# Reading mutations in a minibinder against FliW

The target is the flagellar assembly factor FliW from Eubacteriales.

Target sequence: MRGETMLIQTKHFGEAEIDDKKIIRFEQGIFGFEDQKEFVVLYESEAEESPFCWLQSIHETHICLPMIDPLIWFPEYQPDLADEEILKLGALDPNAISVYTVVVVPENLEEMTTNLRAPIVINLETKKGAQIVTVEEQYQIRENLYRRIKTAGEE

Starting binder, an 82-residue minibinder: MSEAERLMRELLRRGLPDVAGEDDLEKYAEDARELLRRFPEERAFLEMLKFGFTVRASESGDPEEARAYRELAAALRRVLAE

Predicted starting complex, target first:
């Protein structure tokens, strides 16, 4: 029996079978969950590409962060990240880096926001990730996402 | 207000946990299909609603509210899976 997969319980989708190679190590955890070191990025459906995904702890079912690729709706987003933080992710091939931003989904969906100030940065080659505060202070922690998505359809 | 915007606002308004039954969910799905058929550029809006309902279902402390959100998310999942 090969040990290349494992079963985990997920917050939103029940039980999932996960390839061990997809586990991302966050040596410093993420803000608010600094003791959580291992996550997987989940997409709801393999048959359907979605701009939304989820950072799911493999150890704690209820720790699951909704996320987006910010470039889909914020194409101007170019965060400056401190070199020391980037070095913790290993040697970087620019094509191996994925950037996500956490989404907050309140009861009123019109108030949905995304954190452009502290992206989740993942090196897909080393399988290391970090949440890194941008050098730029202009990026908002609570950038309204609902309006950005609604406006994108109008253009 | 454009017709697309009006349909989108109606889908948002009816997505609150005020679900009357199975026939309402079928009507909701049909209205979502109409939006997507007439205004395919608004697919991202439907994806956002599905995403939001998925999160709300897990965050709701009220079992009936959670069920309503799960059913709305499932309806949109079917429409988007076409």
């Amino acid at each position: 029996m090969r040990g290349e997969t494992m079963l985990i319980q997920t917050k939103h989708f029940g039980e999932a079978e996960i390839d061990d190679k997809k586990i991302i190590r966050f040596e410093q955890g993420i803000f608010g969950f600094e003791d959580q070191k291992e996550f997987v990025v989940l997409y709801e459906s393999e048959a359907e590409e979605s701009p939304f995904c989820w950072l799911q702890s493999i150890h704690e079912t209820h720790i699951c962060l909704p996320m987006i690729d910010p470039l889909i709706w914020f194409p101007e987003y170019q965060p400056d990240l401190a070199d020391e933080e980037i070095l913790k992710l290993g040697a970087l091939d620019p094509n191996a880096i994925s950037v996500y931003t956490v989404v907050v989904v309140p009861e009123n969906l019109e108030e949905m926001t995304t954190n452009l100030r502290a992206p989740i940065v993942i090196n897909l080659e080393t399988k290391k990730g970090a949440q890194i505060v941008t050098v730029e202070e202009q990026y908002q922690i609570r950038e309204n996402l609902y309006r950005r998505i609604k406006t994108a359809g109008e253009e | 207000m454009s017709e697309a915007e009006r349909l989108m606002r109606e889908l948002l308004r009816r997505g609150l946990p005020d679900v009357a039954g199975e026939d309402d969910l079928e009507k909701y799905a049909e209205d979502a299909r109409e939006l997507l058929r007439r205004f395919p550029e608004e697919r991202a809006f439907l994806e956002m609603l599905k995403f939001g309902f998925t999160v709300r279902a897990s965050e709701s402390g009220d079992p009936e509210e959670a069920r309503a959100y799960r059913e709305l998310a499932a309806a949109l999942r079917r429409v988007l899976a076409e």

All structures and binding effects here are computed by a model, not measured.

## E5Q, L12K and M48L

In the starting binder, our working design, Glu5 forms a salt bridge with target Lys150. Leu12 touches FliW's Leu109, Glu110 and Tyr146, and Met48 its Phe52, Met112, Tyr146 and Ile149. What's the likely effect of these mutations?

Result: Likely a loss in binding.

Gln5 loses the bridge, Lys12 keeps only target Glu110, now as a salt bridge, and Leu48 misses Phe52. Reduced hydrophobic contact may be the cost.

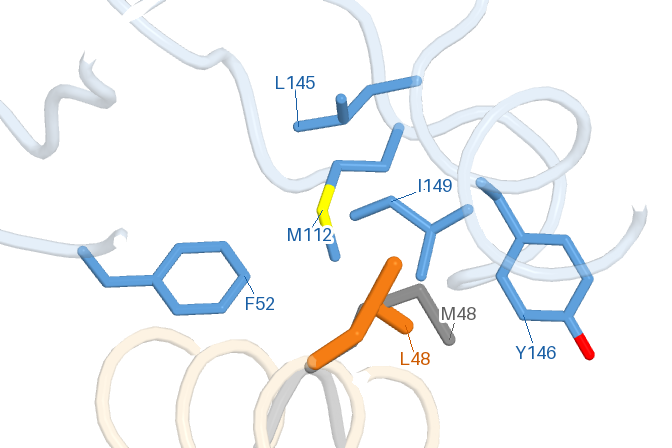
M48L beside target Phe52, Met112, Tyr146 and Ile149, with the old side chain gray, the new one orange and target residues blue. Here and below, any dashes link polar atoms that lie close in one sampled model; some don't hold up in repeat predictions, and the text doesn't count them.

## K27R, F51A and V55L

Binder Lys27 has no steady contact. On the central third helix, Phe51 rests against target Phe52, Trp54, Pro66 and Val103, and Val55 against Trp54, Pro66 and Val105. Does this mutant bind more strongly than the working design?

Result: No, predicted binding weakens sharply.

Arg27 stays clear of FliW. Ala51 cannot reach target Pro66 or Val103, Leu55 adds His12, and binder Arg56 loses Val105. Removing the ring probably leaves a hydrophobic hollow unfilled, though leucine may also crowd its site.

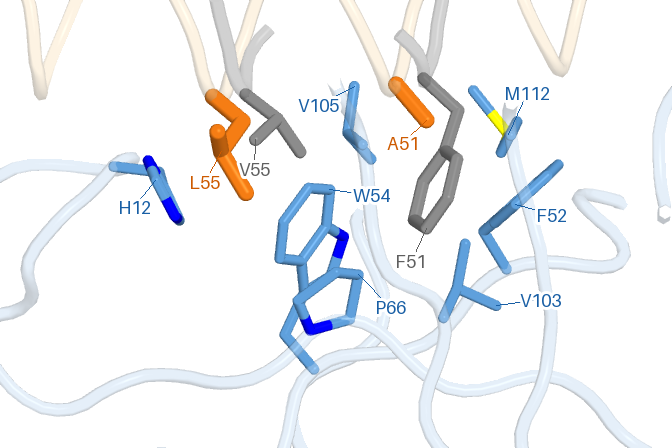
F51A and V55L among target Phe52, Trp54, Pro66, Val103 and Val105.

## E5Q, G52W and R56K

Binder Glu5 pairs with target Lys150, Gly52 grazes Val105, Leu109 and Met112, and Arg56 lies along Val105 to Glu107, hydrogen-bonding to the Val105 backbone. How would you summarise this mutant's binding?

Result: Reduced binding is predicted.

Gln5 hydrogen-bonds to target Glu154, Trp52 meets Leu109, and Lys56 trades the backbone bond for a salt bridge with Glu107. Binder Leu12 loses Leu109 and Glu110, so tryptophan's bulk may disturb the fit.

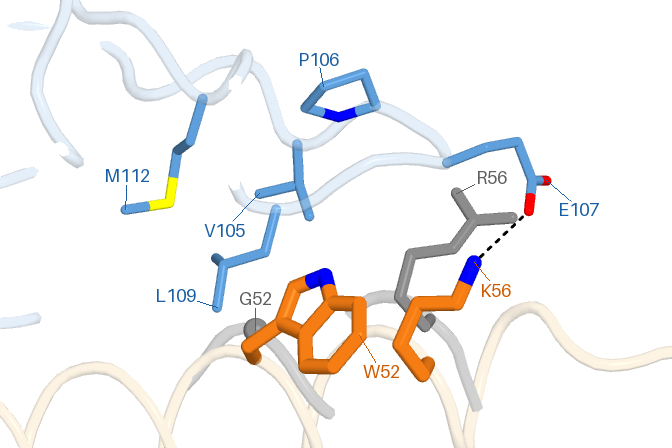
R56K and G52W near target Val105, Pro106, Glu107 and Leu109.

## G52T, Y69F and R77K

Binder Gly52 sits near target Val105 and Leu109, Tyr69 brushes Glu107, and Arg77 forms a salt bridge with Glu44. True or false: these mutations change binding very little.

Result: False; modelled binding deteriorates.

Thr52 contacts target Val105 and Leu109, but binder Val55 loses Pro66. Phe69 has no steady partner, and Lys77 hardly reaches Glu44. Either crowding at position 52 or the lost bridge could be responsible.

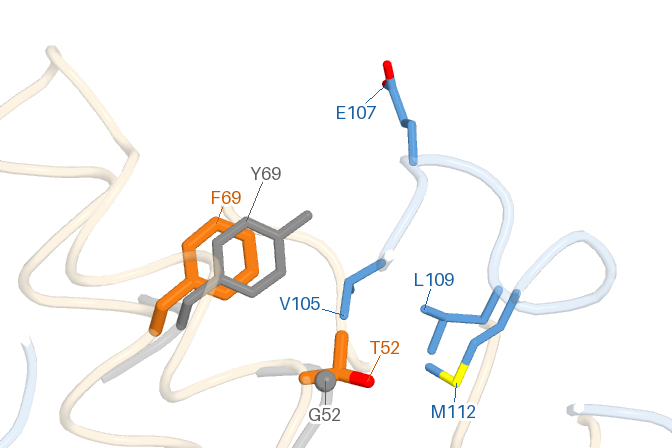
G52T and Y69F with target Val105, Glu107, Leu109 and Met112.

## E5A, E59Q and R77Y

Binder Glu5, Glu59 and Arg77 form salt bridges with target Lys150, Lys11 and Glu44, respectively. What's the likely effect of replacing them?

Result: Likely a loss in binding.

Ala5 has no steady contact, and Tyr77 merely leans on target Glu44. Gln59 hydrogen-bonds to the Val105 backbone, while binder Arg56 loses its bond there. The charge pairs probably help collectively, although this mutant cannot rank them.

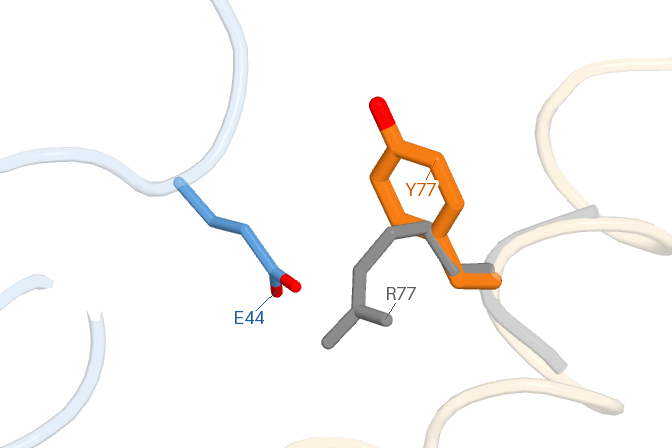
R77Y beside target Glu44.

## E41M, V55L and S58Y

Binder Glu41, in a loop, skims target Gly153. Val55 touches Trp54, Pro66 and Val105, while Ser58 hydrogen-bonds to His12 and the Lys11 backbone. Do these mutations strengthen binding?

Result: No, predicted binding is far weaker.

The model cannot place this mutant reliably, so its contacts are unknown. Larger side chains at 55 and 58 might keep the helix from seating.

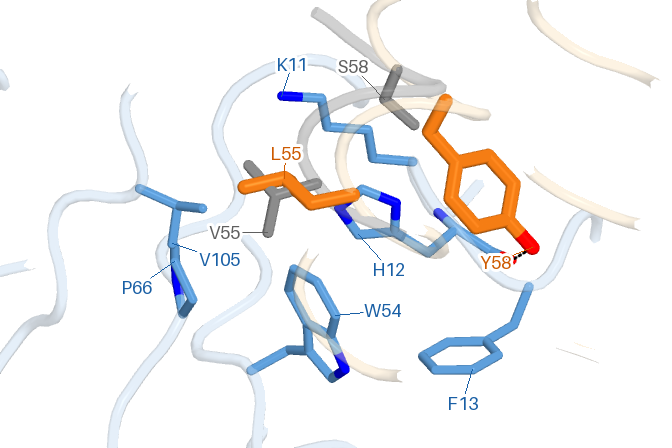
V55L and S58Y near target Lys11, His12, Trp54, Pro66 and Val105.

## E47L, F51Q and S58A

Binder Glu47 touches target Phe52 near the like-charged Glu48. Phe51 occupies the hydrophobic patch around Trp54, and Ser58 bonds to Lys11 and His12. How would you sum up the consequence for binding?

Result: Greatly reduced binding is expected.

Leu47 contacts target Glu48, Ser50 and Phe52, and Ala58 loses serine's hydrogen bonds. Gln51, like alanine earlier, misses Pro66 and Val103, again suggesting that this patch needs a large nonpolar group.

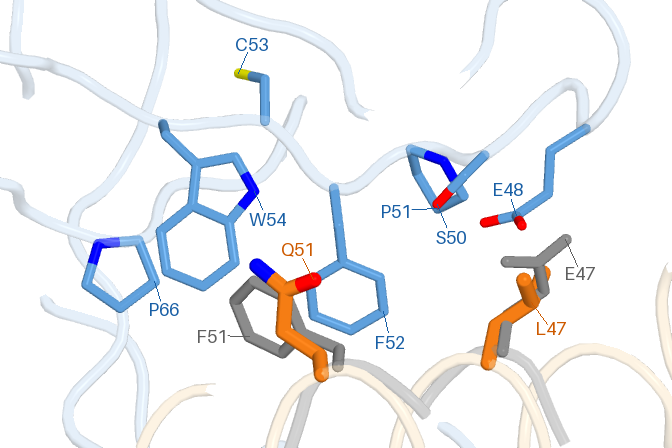
F51Q and E47L with target Glu48, Ser50, Phe52, Trp54 and Pro66.

## A44Y, T54Y and E59W

Binder Ala44 lightly touches target Trp73 and Ile149, Thr54 nestles against His12, Phe13 and Trp54, and Glu59 pairs with Lys11. True or false: binding stays much the same.

Result: False; computed binding deteriorates badly.

Tyr44 reaches target Pro51, Ile72 and Trp73. Tyr54 leaves His12 and hydrogen-bonds to Glu44, and Trp59 gives up Lys11 for Val105. Binder Phe45, Phe53 and Val55 all lose contacts, suggesting that the added rings displace the helix.

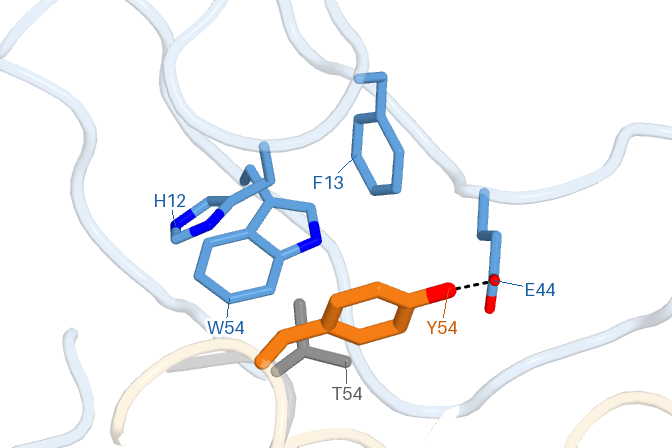
T54Y among target His12, Phe13, Glu44 and Trp54.

## E5Q, A44K and E47D

Binder Glu5 pairs with target Lys150, Ala44 sits at the edge of Trp73, and Glu47 touches Phe52 near Glu48. What's the likely effect here?

Result: Likely no real change, and the working design stays.

Gln5 touches target Lys150 and hydrogen-bonds to Glu154, Lys44 meets Pro51, Ile72 and Trp73, and Asp47 hydrogen-bonds to Ser50. Unless gains mask its loss, the Glu5 bridge seems dispensable, which casts suspicion on the mutations that accompanied E5Q earlier.

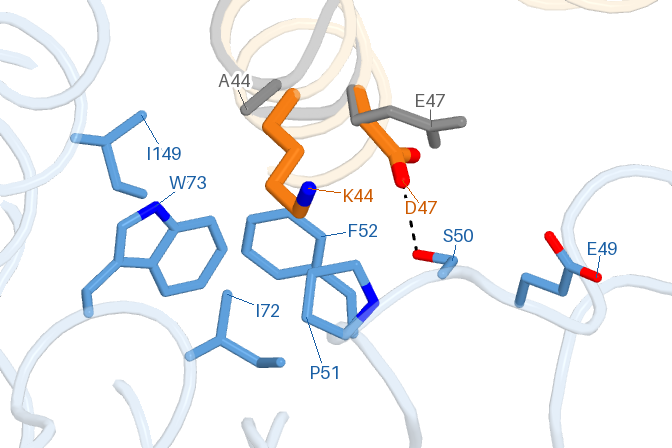
E47D and A44K near target Ser50, Pro51, Phe52, Ile72 and Trp73.

## E5D, F53H and L80I

Binder Glu5 lies between target Lys150 and Glu154, Phe53 touches Leu109, and Leu80 has no steady partner. Does this mutant bind more strongly?

Result: No; predicted binding roughly matches the working design, which is kept.

Asp5 preserves the salt bridge, and Ile80 stays off the interface. His53 only grazes target Leu109, and binder Leu12 loses it, so those contacts appear to matter little.

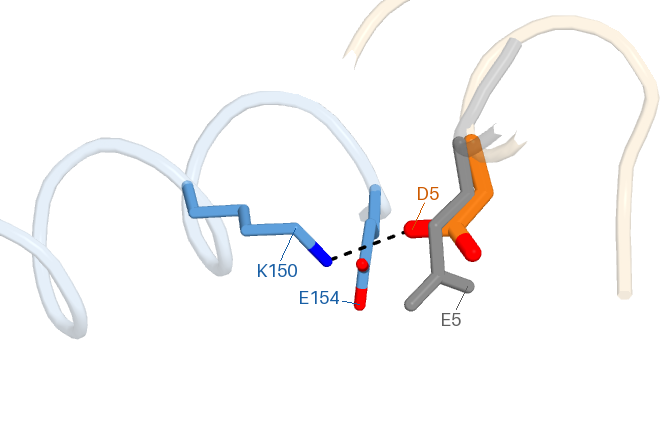
E5D beside target Lys150 and Glu154.

## E42Y, A44R and E59R

Binder Glu42 touches target Gly153, Ala44 borders Trp73, and Glu59 pairs with Lys11. How would you summarise this mutant's binding?

Result: Reduced binding is predicted.

Tyr42 adds a hydrogen bond to the target's Glu154 backbone, and Arg44 meets Pro51 and Trp73. Arg59 loses the salt bridge and bonds to the Val105 backbone, while binder Arg56 shifts away to Glu107. That rearrangement may outweigh the new contacts.

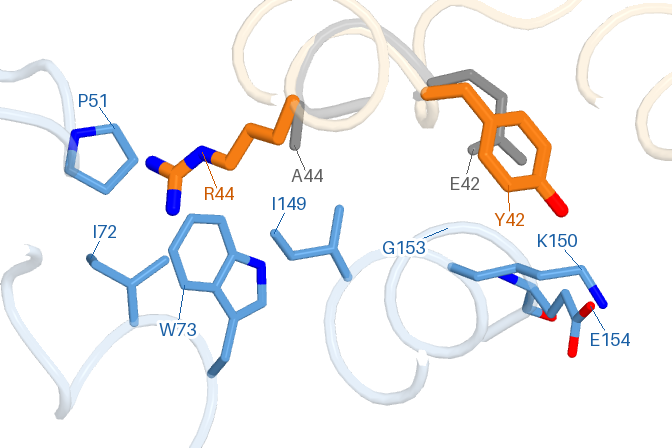
A44R and E42Y with target Pro51, Trp73, Gly153 and Glu154.

## F45R, E47N and E59I

Binder Phe45 rests on target Tyr146, Glu47 on Phe52, and Glu59 pairs with Lys11. True or false: these mutations hardly alter binding.

Result: False; modelled binding deteriorates steeply.

Arg45 hydrogen-bonds to target Tyr146 and touches Ile149 and Lys150, while Asn47 keeps Phe52. Ile59 cannot form the bridge, and binder Ser58 loses its hydrogen bonds. Both a looser hold near Lys11 and a positive charge beside Lys150 could hurt.

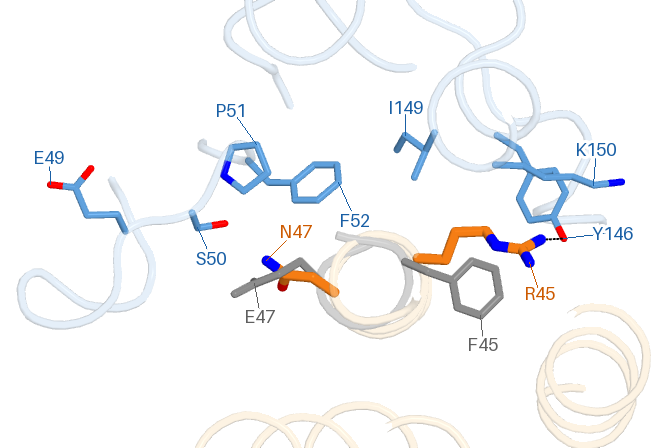
E47N and F45R near target Phe52, Tyr146, Ile149 and Lys150.

## E47A, V55T and S58G

Binder Glu47 sits near target Glu48 and Phe52, Val55 touches Trp54, Pro66 and Val105, and Ser58 bonds to Lys11 and His12. What's the likely effect of this combination?

Result: Likely a gain in binding, and this mutant becomes the working design.

Ala47 keeps target Phe52 without the charge repulsion. Thr55, about valine's size, retains Pro66 and Val105 and hydrogen-bonds to Trp54. Gly58 gives up serine's bonds, but the backbone of binder Thr54 now bonds to His12. Glycine may let the helix settle closer, though no mutation is isolated.

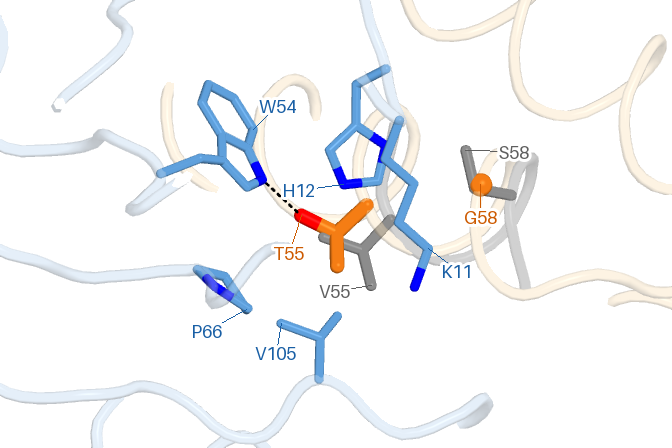
V55T and S58G with target Lys11, His12, Trp54, Pro66 and Val105.

## L16K, E42H and T54I

In the new working design, Leu16 brushes target Glu107, Glu42 touches Gly153, and Thr54 sits against His12, Phe13 and Trp54. Do these mutations strengthen binding?

Result: Yes, stronger binding is predicted, and all three are carried forward.

Lys16 has no steady contact, and His42 adds target Glu154. Ile54 keeps the backbone bond to His12 and also reaches Glu44. It may fill this aromatic corner better, while removing Glu42's charge near Glu154 could also help.

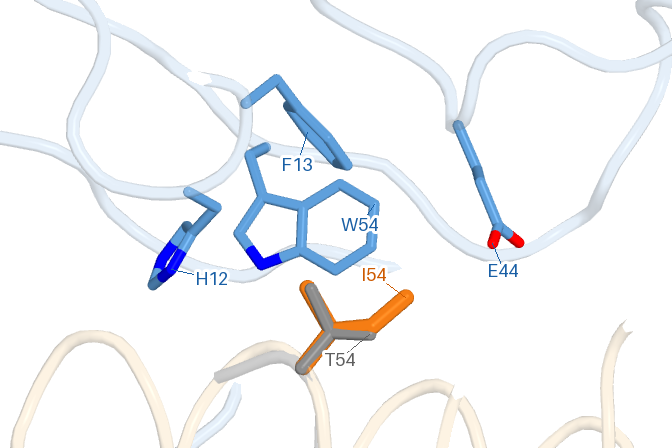
T54I among target His12, Phe13, Glu44 and Trp54.

## R33K, I54V and T55Q

Binder Arg33 has no steady contact, Ile54 spans target His12, Phe13, Glu44 and Trp54, and Thr55 hydrogen-bonds to Trp54. How would you sum up this mutant's binding?

Result: Reduced binding is expected, so the working design stays.

Lys33 remains clear of FliW, and the shorter Val54 misses target Glu44. Gln55 bonds to both His12 and Trp54, but binder Arg56 loses Val105, as it did with Leu55. A longer residue at 55 may disturb its neighbour.

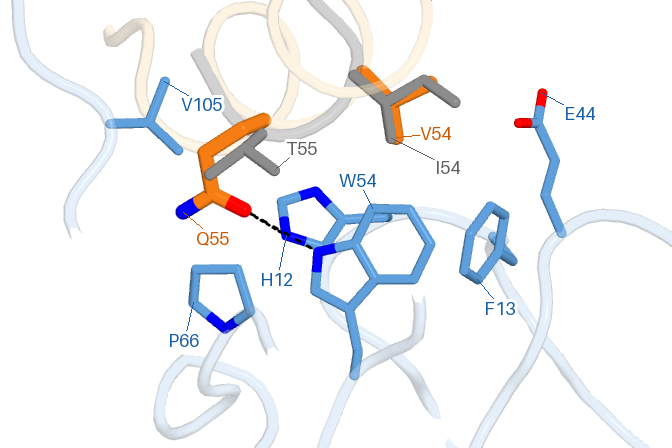
I54V and T55Q with target His12, Phe13, Glu44, Trp54 and Val105.

## M48L, I54M and G58E

Binder Met48 touches target Phe52, Met112, Tyr146 and Ile149, Ile54's backbone bonds to His12, and Gly58 skims Lys11 and His12. True or false: binding changes very little.

Result: False; computed binding deteriorates, and the mutant is set aside.

Leu48 again misses target Phe52. Glu58 presses against Lys11 and His12, Met54 loses His12, and binder Thr55 loses its bond to Trp54. The added bulk may lift this end of the helix.

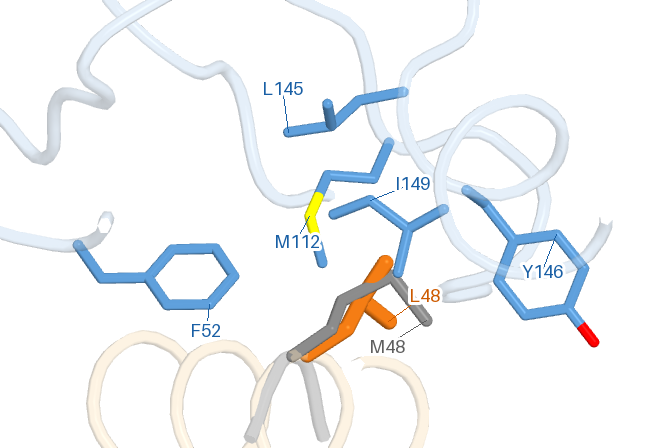
M48L beside target Phe52, Met112, Tyr146 and Ile149.

## What FliW wants from a binder

The best design carries L16K, E42H, E47A, T54I, V55T and S58G, and its predicted interface is confident.

Final sequence: MSEAERLMRELLRRGKPDVAGEDDLEKYAEDARELLRRFPEHRAFLAMLKFGFITRAGESGDPEEARAYRELAAALRRVLAE

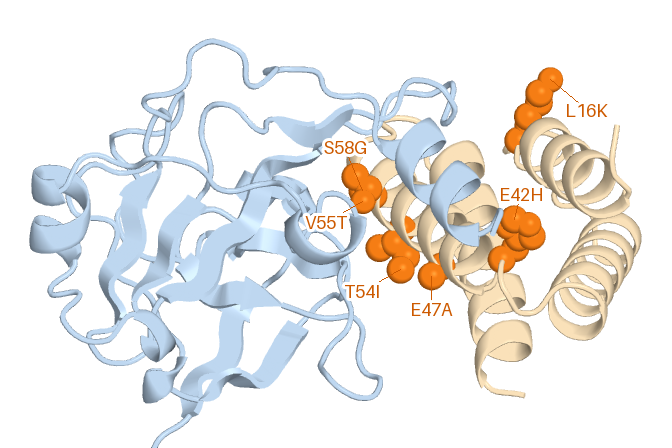
The final complex, with FliW pale blue, the binder pale orange and side chains that differ from the start as orange spheres.

Because mutations always came in groups, preferences at single positions are inferences. The predictions favor a closely seated third helix with a hydrophobic core: Phe51 against target Phe52, Trp54, Pro66 and Val103, Met48 reaching from Phe52 to Tyr146, and Phe45 on Tyr146. Beside target His12 and Trp54, they favor isoleucine at 54, a compact hydrogen-bonding threonine at 55 and glycine at 58. Glycine also suits 52, and alanine at 47 avoids repelling target Glu48.

Around this core, the predictions favor keeping binder Arg56 on the target's Val105 backbone, Glu59 paired with Lys11, and Lys50 and Arg77 paired with Glu44. Binder positions 5 and 53 appear more forgiving. They disfavor shrinking Phe51, replacing Glu59, placing tyrosine or methionine at 54, and enlarging 52, 55 or 58, even when the larger side chain makes new contacts.